# Minibinder design against a Flavobacteriaceae outer membrane β-barrel protein

The target was an outer membrane protein beta-barrel domain-containing protein from Flavobacteriaceae.

Target sequence: MKKTIIKKGIILATIILSSISLKAQIKYGVQLHGTLNTASFTAETDTSPEKDWKFGYGGGLFAEITVSKAFYLRPSINYLQKGAKVAEDFVIEGGNTSTQESRVNLNYIEVPVVLIYNIGNTSSKWYVGVGPSFGYGISGKAEVFETTHIGSQTHTEFYDAKAFKNIEDGGAGFKRFDFGLNAVVGVHVLEKGMIQLGYIHGLSNIANKDDFQGNKYNNRSIMLTLGYRFK

Starting binder: MSSAAAFFENFLPLEVRIRNLEEMRDDLAEALENGEELSPEIYEAYLRAKEALETGDIKAINRAIQYRYLYRKWRARR

Here is the predicted structure of the unmutated complex.
Amino acid sequence: MKKTIIKKGIILATIILSSISLKAQIKYGVQLHGTLNTASFTAETDTSPEKDWKFGYGGGLFAEITVSKAFYLRPSINYLQKGAKVAEDFVIEGGNTSTQESRVNLNYIEVPVVLIYNIGNTSSKWYVGVGPSFGYGISGKAEVFETTHIGSQTHTEFYDAKAFKNIEDGGAGFKRFDFGLNAVVGVHVLEKGMIQLGYIHGLSNIANKDDFQGNKYNNRSIMLTLGYRFK
Amino acid sequence: MSSAAAFFENFLPLEVRIRNLEEMRDDLAEALENGEELSPEIYEAYLRAKEALETGDIKAINRAIQYRYLYRKWRARR
């Protein structure tokens, strides 16, 4: 039953993609992404935990639709990993220490729609682009590690919660929808390829206001992309 | 005032959040009994923890735990 539904979905997607590719001004292909991710938390500049960039990956399909001699539109559908890492140390009773490390892992279906400008007329290999990006969180996890050092002994407790599940149900309470702005610079290589550096600036606060006392969580991602056009 | 550490306190299980609030309430109550003056921010953290634990309201617990980073800083400086 489940395999039959998946096969029908694949067949439908194939039919749709084939129909689009019959237009003379459309190219399509595949892409792979390496990402570095963090978050912006309310305008706090600082006094507290160190934020760190979190590695992720992704990939997907894209189309390129010619708009004019210098411009084309590149819609994509991608799987992307986003998130953040945070650590903070504390001194506790008796001069002992405690470390809290927190990790957010978020898995998205992401649909950027980027307007691309070819630099230096139509013969240039370099391009830039900007456009909206629409994300939908399909799964994820918030993890907290607390490590306590008491004398020569070390004790670690681990907690996790599903990212997009409500706090009342034991989740982390993140919203699934994430709207952002994508900016890219890239180079066409080897006739059919591209290498691209991008930045997604999340404009949506994915934290539920009622549960986070007005604190905000906005995704920030830097992406390195390798793409290959079939046509 | 907010902080990234405060944000992650809500990711802990409810029983852990309650235990952490009880620790905060009890330590700050002891400091007050010993005549220690608390800053307005720390005193508010105490009152928020006390109210949340008395009512048992989940939203009050979620709000009160947001003050725990101030208590952790206060304790570290002592």

No binding measurements enter this account; every structure and outcome is a prediction.

Round 1. Tested Phe11→Asn with Arg75→His. Predicted verdict: a loss. The variant could not be placed reliably on the target. The binder's loop residue Phe11 had rested against target Ala142, Ala172, Phe174 and Phe212, and Arg75, in helix 4, against target Ile92. Polar asparagine plausibly suited that greasy patch poorly, although neither mutation was tested alone.

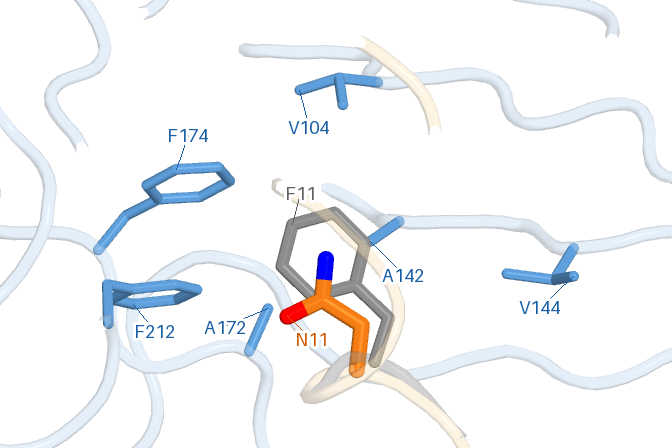
Phe11→Asn overlaid on the earlier pose near Ala142, Phe174 and Phe212, with the old side chain gray, the new one orange and target residues blue. These views use one predicted model apiece and draw its polar contacts as dashes; some don't hold up in repeat predictions, and the text doesn't count them.

Round 2. Predicted binding strength for the Ser2→Lys, Ala4→Ser, Asn20→Tyr variant was about level with the parent sequence. Near the N-terminus, Lys2 gave up a hydrogen bond to target Asn215 and only grazed Thr45, while Ser4 left target Phe41 and Val86 for Pro49. Tyr20, in helix 2, made new hydrogen bonds to target Glu157 and Tyr159. Gains and losses may have cancelled, and the mutations were not kept.

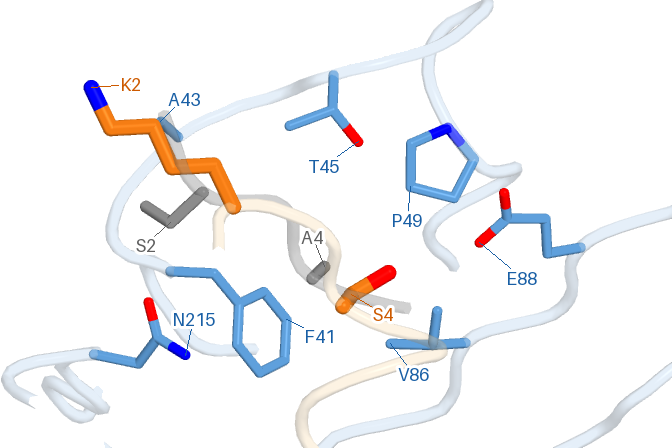
Ala4→Ser and Ser2→Lys, with target Phe41, Thr45, Pro49, Val86 and Asn215.

Round 3. According to the prediction, the Ala5→Ser, Lys73→Arg variant bound much as the parent sequence did. Ser5, in helix 1, hydrogen-bonded to target Glu88, and Arg73, in helix 4, formed a salt bridge with target Asp46. The binder's Arg72, however, lost its hydrogen bond to target Gln100. Exposed polar contacts compete with water, which may explain the lack of benefit. Neither mutation was kept.

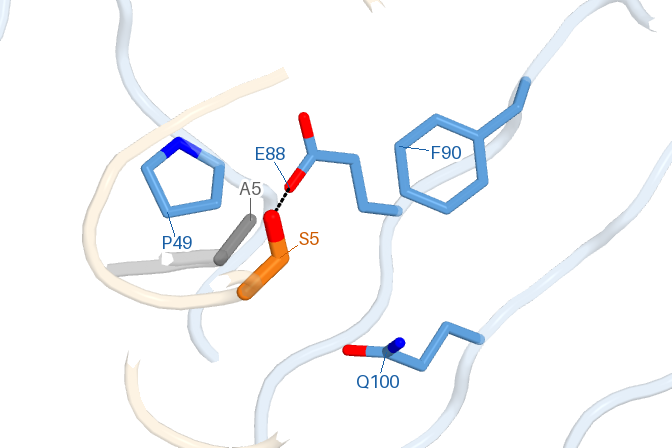
Ala5→Ser, with target Pro49, Glu88, Phe90 and Gln100.

Round 4. Next came Phe8→Trp, which worsened predicted binding and left no dependable pose. From helix 1, Phe8 had nestled among target Phe41, Val86, Ser102 and Val104. Tryptophan is also aromatic, so the likely trouble was fitting its larger ring system into that space.

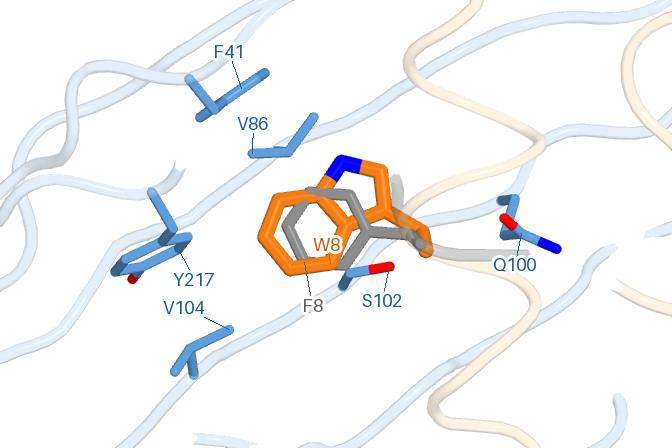
Phe8→Trp, with target Phe41, Val86, Ser102 and Val104.

Round 5. The Arg72→His variant, modelled with the target, appeared to be a stronger binder and became the parent sequence. His72 still lay against target Phe90 but lacked arginine's hydrogen bond to Gln100. The binder's Met1 also reached Phe90, and the backbone of Met1 and Ser2 hydrogen-bonded to target Glu88. A compact ring may have suited the aromatic neighbour better than a long charged chain, while leaving room for the N-terminus.

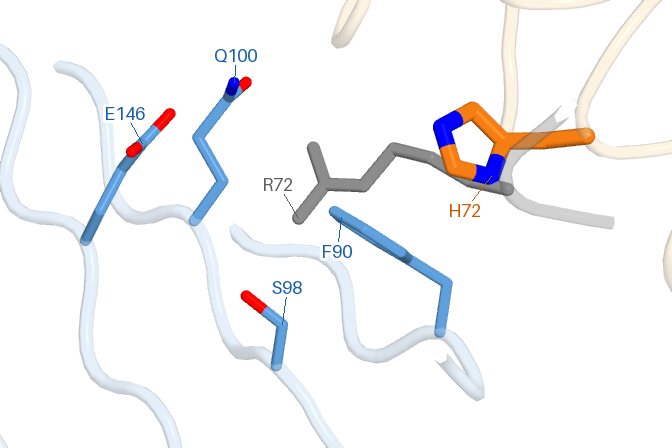
Arg72→His, with target Phe90, Ser98, Gln100 and Glu146.

Round 6. Tested Glu9→Tyr, Ile58→Thr and Arg75→Lys. Predicted verdict: a loss. Replacing Glu9, in the loop after helix 1, removed a negative charge close to target Glu146, but Tyr9 only brushed Phe90 and Gln100. Thr58, in helix 4, hardly reached the target, and Lys75 kept target Glu93 while losing Ile92. The N-terminal contacts gained in round 5 also disappeared. No single mutation could be blamed.

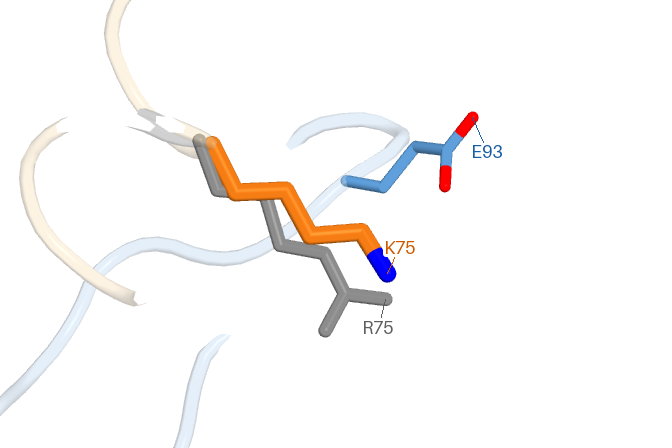
Arg75→Lys beside target Glu93, with the old binder overlaid on the new pose.

Round 7. Predicted binding strength for the Ala5→Ser, Asn10→Phe variant was far below that of the parent sequence, and its placement was uncertain. The loop residue Asn10 had hydrogen-bonded to the backbone of target Asp211 and touched Phe212. Since Ser5 had been tolerated in round 3, suspicion fell on the phenylalanine, whose side chain cannot make that bond.

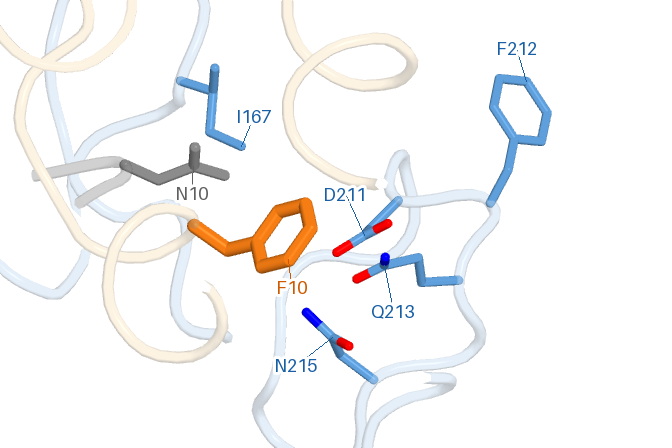
Asn10→Phe, with target Ile167, Asp211, Phe212 and Gln213.

Round 8. According to the prediction, the Leu12→Pro, Leu70→Pro variant bound less well than the parent sequence. Leu12 had spanned target Val144, Glu146 and Tyr159, whereas the smaller Pro12 reached only Tyr159. Position 70 had scarcely touched the target, but it lies within helix 4, where proline would interrupt backbone hydrogen bonding. Either change could have contributed.

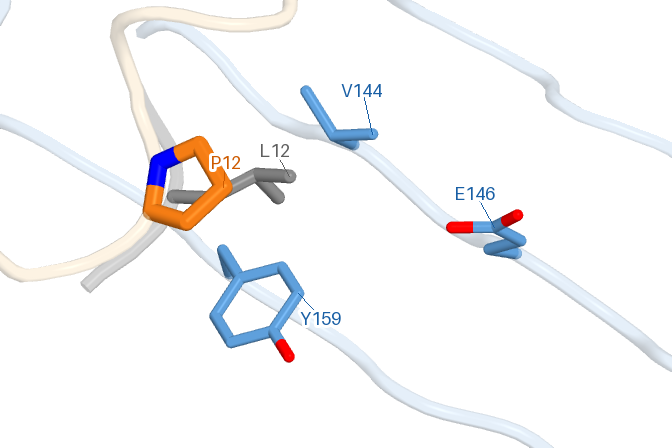
Leu12→Pro, with target Val144, Glu146 and Tyr159.

Round 9. Next came Glu9→Tyr alone, which greatly worsened predicted binding and gave no trustworthy pose. Removing the like charge near target Glu146 was therefore not enough in this sequence. The parent's contacts did not explain the drop.

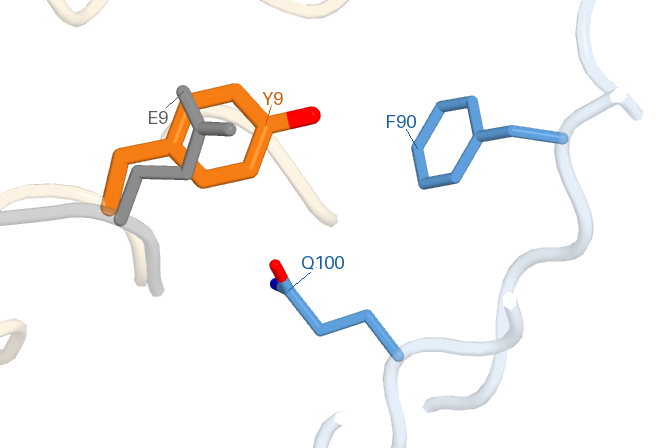
Glu9→Tyr, with target Phe90 and Gln100.

Round 10. The Met1→Thr, Tyr69→Gln variant, modelled with the target, appeared to be a much weaker binder. Met1 had contacted target Glu88 and Phe90. Tyr69, in helix 4, had lain against target Ala43 and Asp46 and hydrogen-bonded to Thr45. Neither replacement held a lasting contact, perhaps because smaller polar side chains could not cover the same surfaces.

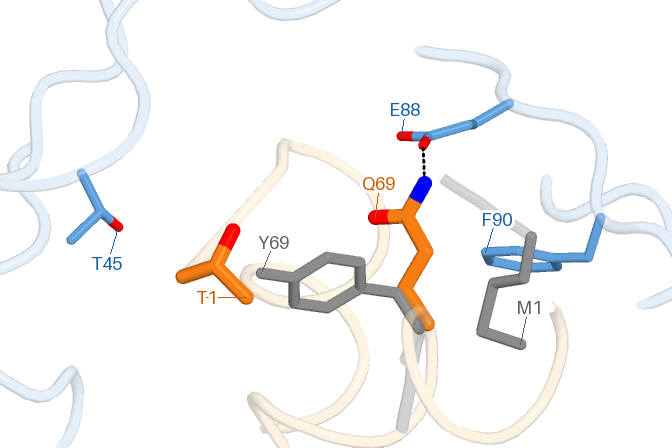
Tyr69→Gln and Met1→Thr, with target Thr45, Glu88 and Phe90, the old binder overlaid on the new pose.

Round 11. Tested Asn10→Phe alone. Predicted verdict: a large loss, with no reliable placement. This mutation was thus sufficient to account for round 7. Even beside target Phe212, a bulky ring was apparently a poor substitute for a small amide able to bond to the Asp211 backbone.

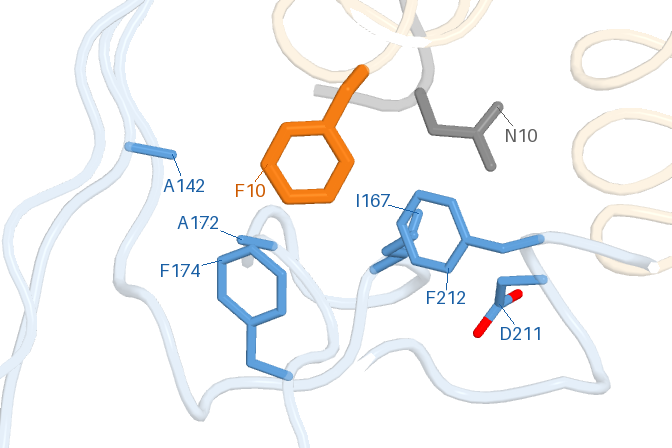
Asn10→Phe overlaid on the earlier pose, with target Ile167, Phe174, Asp211 and Phe212.

Round 12. Predicted binding strength for the Ser2→Ile, Leu12→Pro, Arg75→Lys variant fell far below that of the parent sequence, and no convincing pose emerged. Isoleucine lacks the hydroxyl with which Ser2 had bonded to target Glu88. The other two substitutions had each accompanied reduced contact in earlier rounds. Their separate effects remained unresolved.

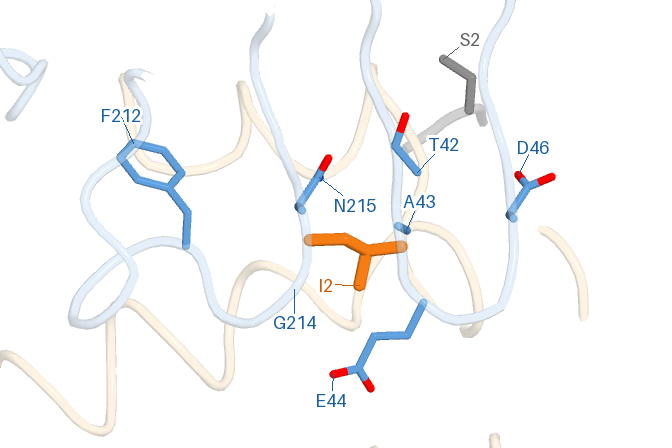
Ser2→Ile overlaid on the earlier pose, with target Thr42, Ala43, Glu44 and Asn215.

Round 13. According to the prediction, the Phe7→His, Phe8→Asp, Lys59→Trp variant bound far worse than the parent sequence, with no well-defined pose. Phe7, in helix 1, had sat among target Phe41, Phe174, Ala207, Phe212 and Tyr217, and Phe8 against the neighbouring valines. Lys59, in helix 4, had formed salt bridges with target Glu168 and Asp211. Making hydrophobic anchors polar and removing a complementary charge were both plausible causes.

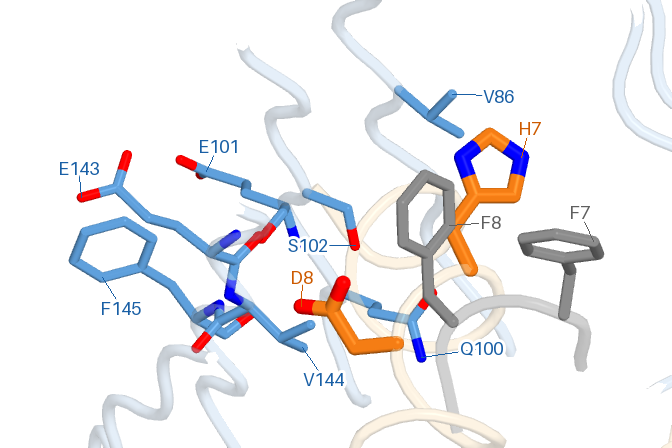
Phe7→His and Phe8→Asp overlaid on the earlier pose, with target Val86, Gln100, Ser102 and Val144.

Round 14. Next came Glu9→Tyr, Phe11→Val and Leu12→Pro, which together improved predicted binding and gave the new parent sequence. The binder shifted on the target. Val11 kept target Ala142 and Val144 but exchanged Ala172, Phe174 and Phe212 for Tyr159 and Asp160, and Pro12 rested on Tyr159. Tyr9 now hydrogen-bonded to target Glu88 and lay against Gln100, while the N-terminal contacts from round 5 were lost. Tyr9 and Pro12 had previously appeared only in variants predicted to be weaker, so the loop seemed to work as a unit. A smaller, still hydrophobic residue at 11 may have let it reseat, though valine was never tested alone.

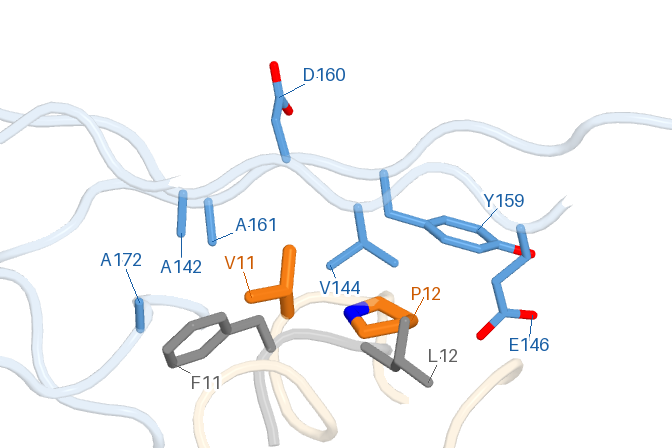
Phe11→Val and Leu12→Pro, with target Ala142, Val144, Tyr159 and Asp160.

Round 15. The Phe7→Ile, Phe8→Leu, His72→Asn variant, modelled with the target, appeared to be a much weaker binder. Ile7 kept target Ala207 and Phe212 and gained Phe174, but lost Phe41, Asn215, Lys216 and Tyr217. Leu8 retained only target Val104, while Asn72 still touched Phe90. The contacts suggested that aliphatic side chains could not fill the space the phenyl rings had occupied, although Asn72 may have shared the blame.

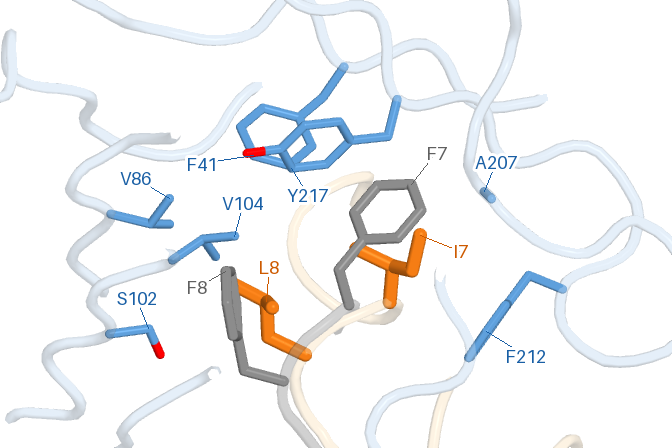
Phe7→Ile and Phe8→Leu, with target Phe41, Val86, Val104, Phe212 and Tyr217.

Round 16. Tested Ile42→Leu. Predicted verdict: about neutral. Neither residue at this helix 3 position made lasting contact with the target, as fits a conservative swap away from the interface. A hydrogen bond appeared between binder Tyr67 and target Gln213 without evident benefit, and the mutation was not kept.

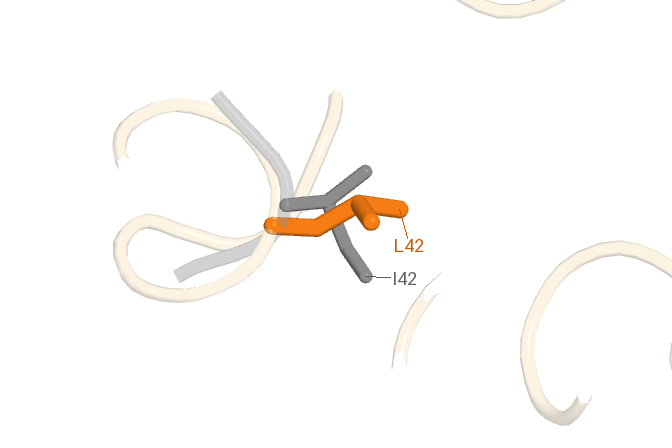
Ile42→Leu, with no target residue near enough to be drawn.

Round 17. Predicted binding strength for the Ser2→Ile, Tyr67→Phe variant was higher than for the parent sequence, and both mutations were kept. Ile2 lay against target Asn215 and hydrogen-bonded to it through the backbone. Phe67, in helix 4, preserved tyrosine's contact with target Gln213, and binder Arg63 gained hydrogen bonds to target Asp210 and Gln213. Unlike in round 12, the serine being replaced had faced Asn215 rather than Glu88, which may explain why isoleucine now fitted. The credit could not be divided between the mutations.

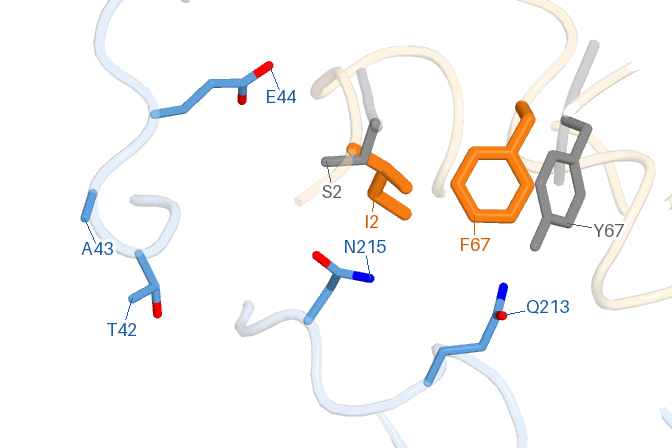
Ser2→Ile and Tyr67→Phe, with target Ala43, Gln213 and Asn215.

The round 17 variant was the best overall, carrying Ser2→Ile, Glu9→Tyr, Phe11→Val, Leu12→Pro, Tyr67→Phe and Arg72→His. It was predicted to bind far better than the starting design, with a confidently modelled interface.

Final binder: MISAAAFFYNVPPLEVRIRNLEEMRDDLAEALENGEELSPEIYEAYLRAKEALETGDIKAINRAIQFRYLYHKWRARR

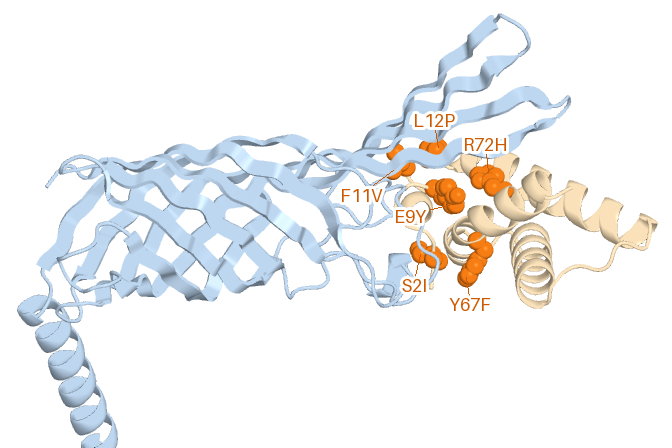
The whole final complex, with the target pale blue, the binder pale orange and side chains that differ from the start as orange spheres.

The predictions favored a hydrophobic centre built on binder Phe7 and Phe8, the first against target Phe41, Ala207, Phe212 and Tyr217, the second against Val86, Ser102, Val104 and Ala142. In the following loop they favored Tyr9, Val11 and Pro12 as a set, with the tyrosine bonding to target Glu88 and the compact nonpolar pair meeting Tyr159. Position 10 preferred asparagine to phenylalanine, although in the final pose it touched target Ile167 rather than Asp211.

At the edges, the favored design placed a compact His72 against target Phe90 and Glu88, and nonpolar Ile2 and Phe67 against Asn215 and Gln213. Its Arg63 and Gln66 hydrogen-bonded to the target's 210–213 stretch, and Lys73 paired with target Asp46.

The predictions argued against tryptophan at 8, phenylalanine at 10 and Tyr9 without its loop partners. On weaker evidence from combined mutations, they also disfavored polar or smaller residues at 7 and 8, asparagine at 11, proline within helix 4, and replacing Arg75 or the Met1 and Tyr69 pair. Extra polar contacts at the rim did not by themselves raise predicted affinity.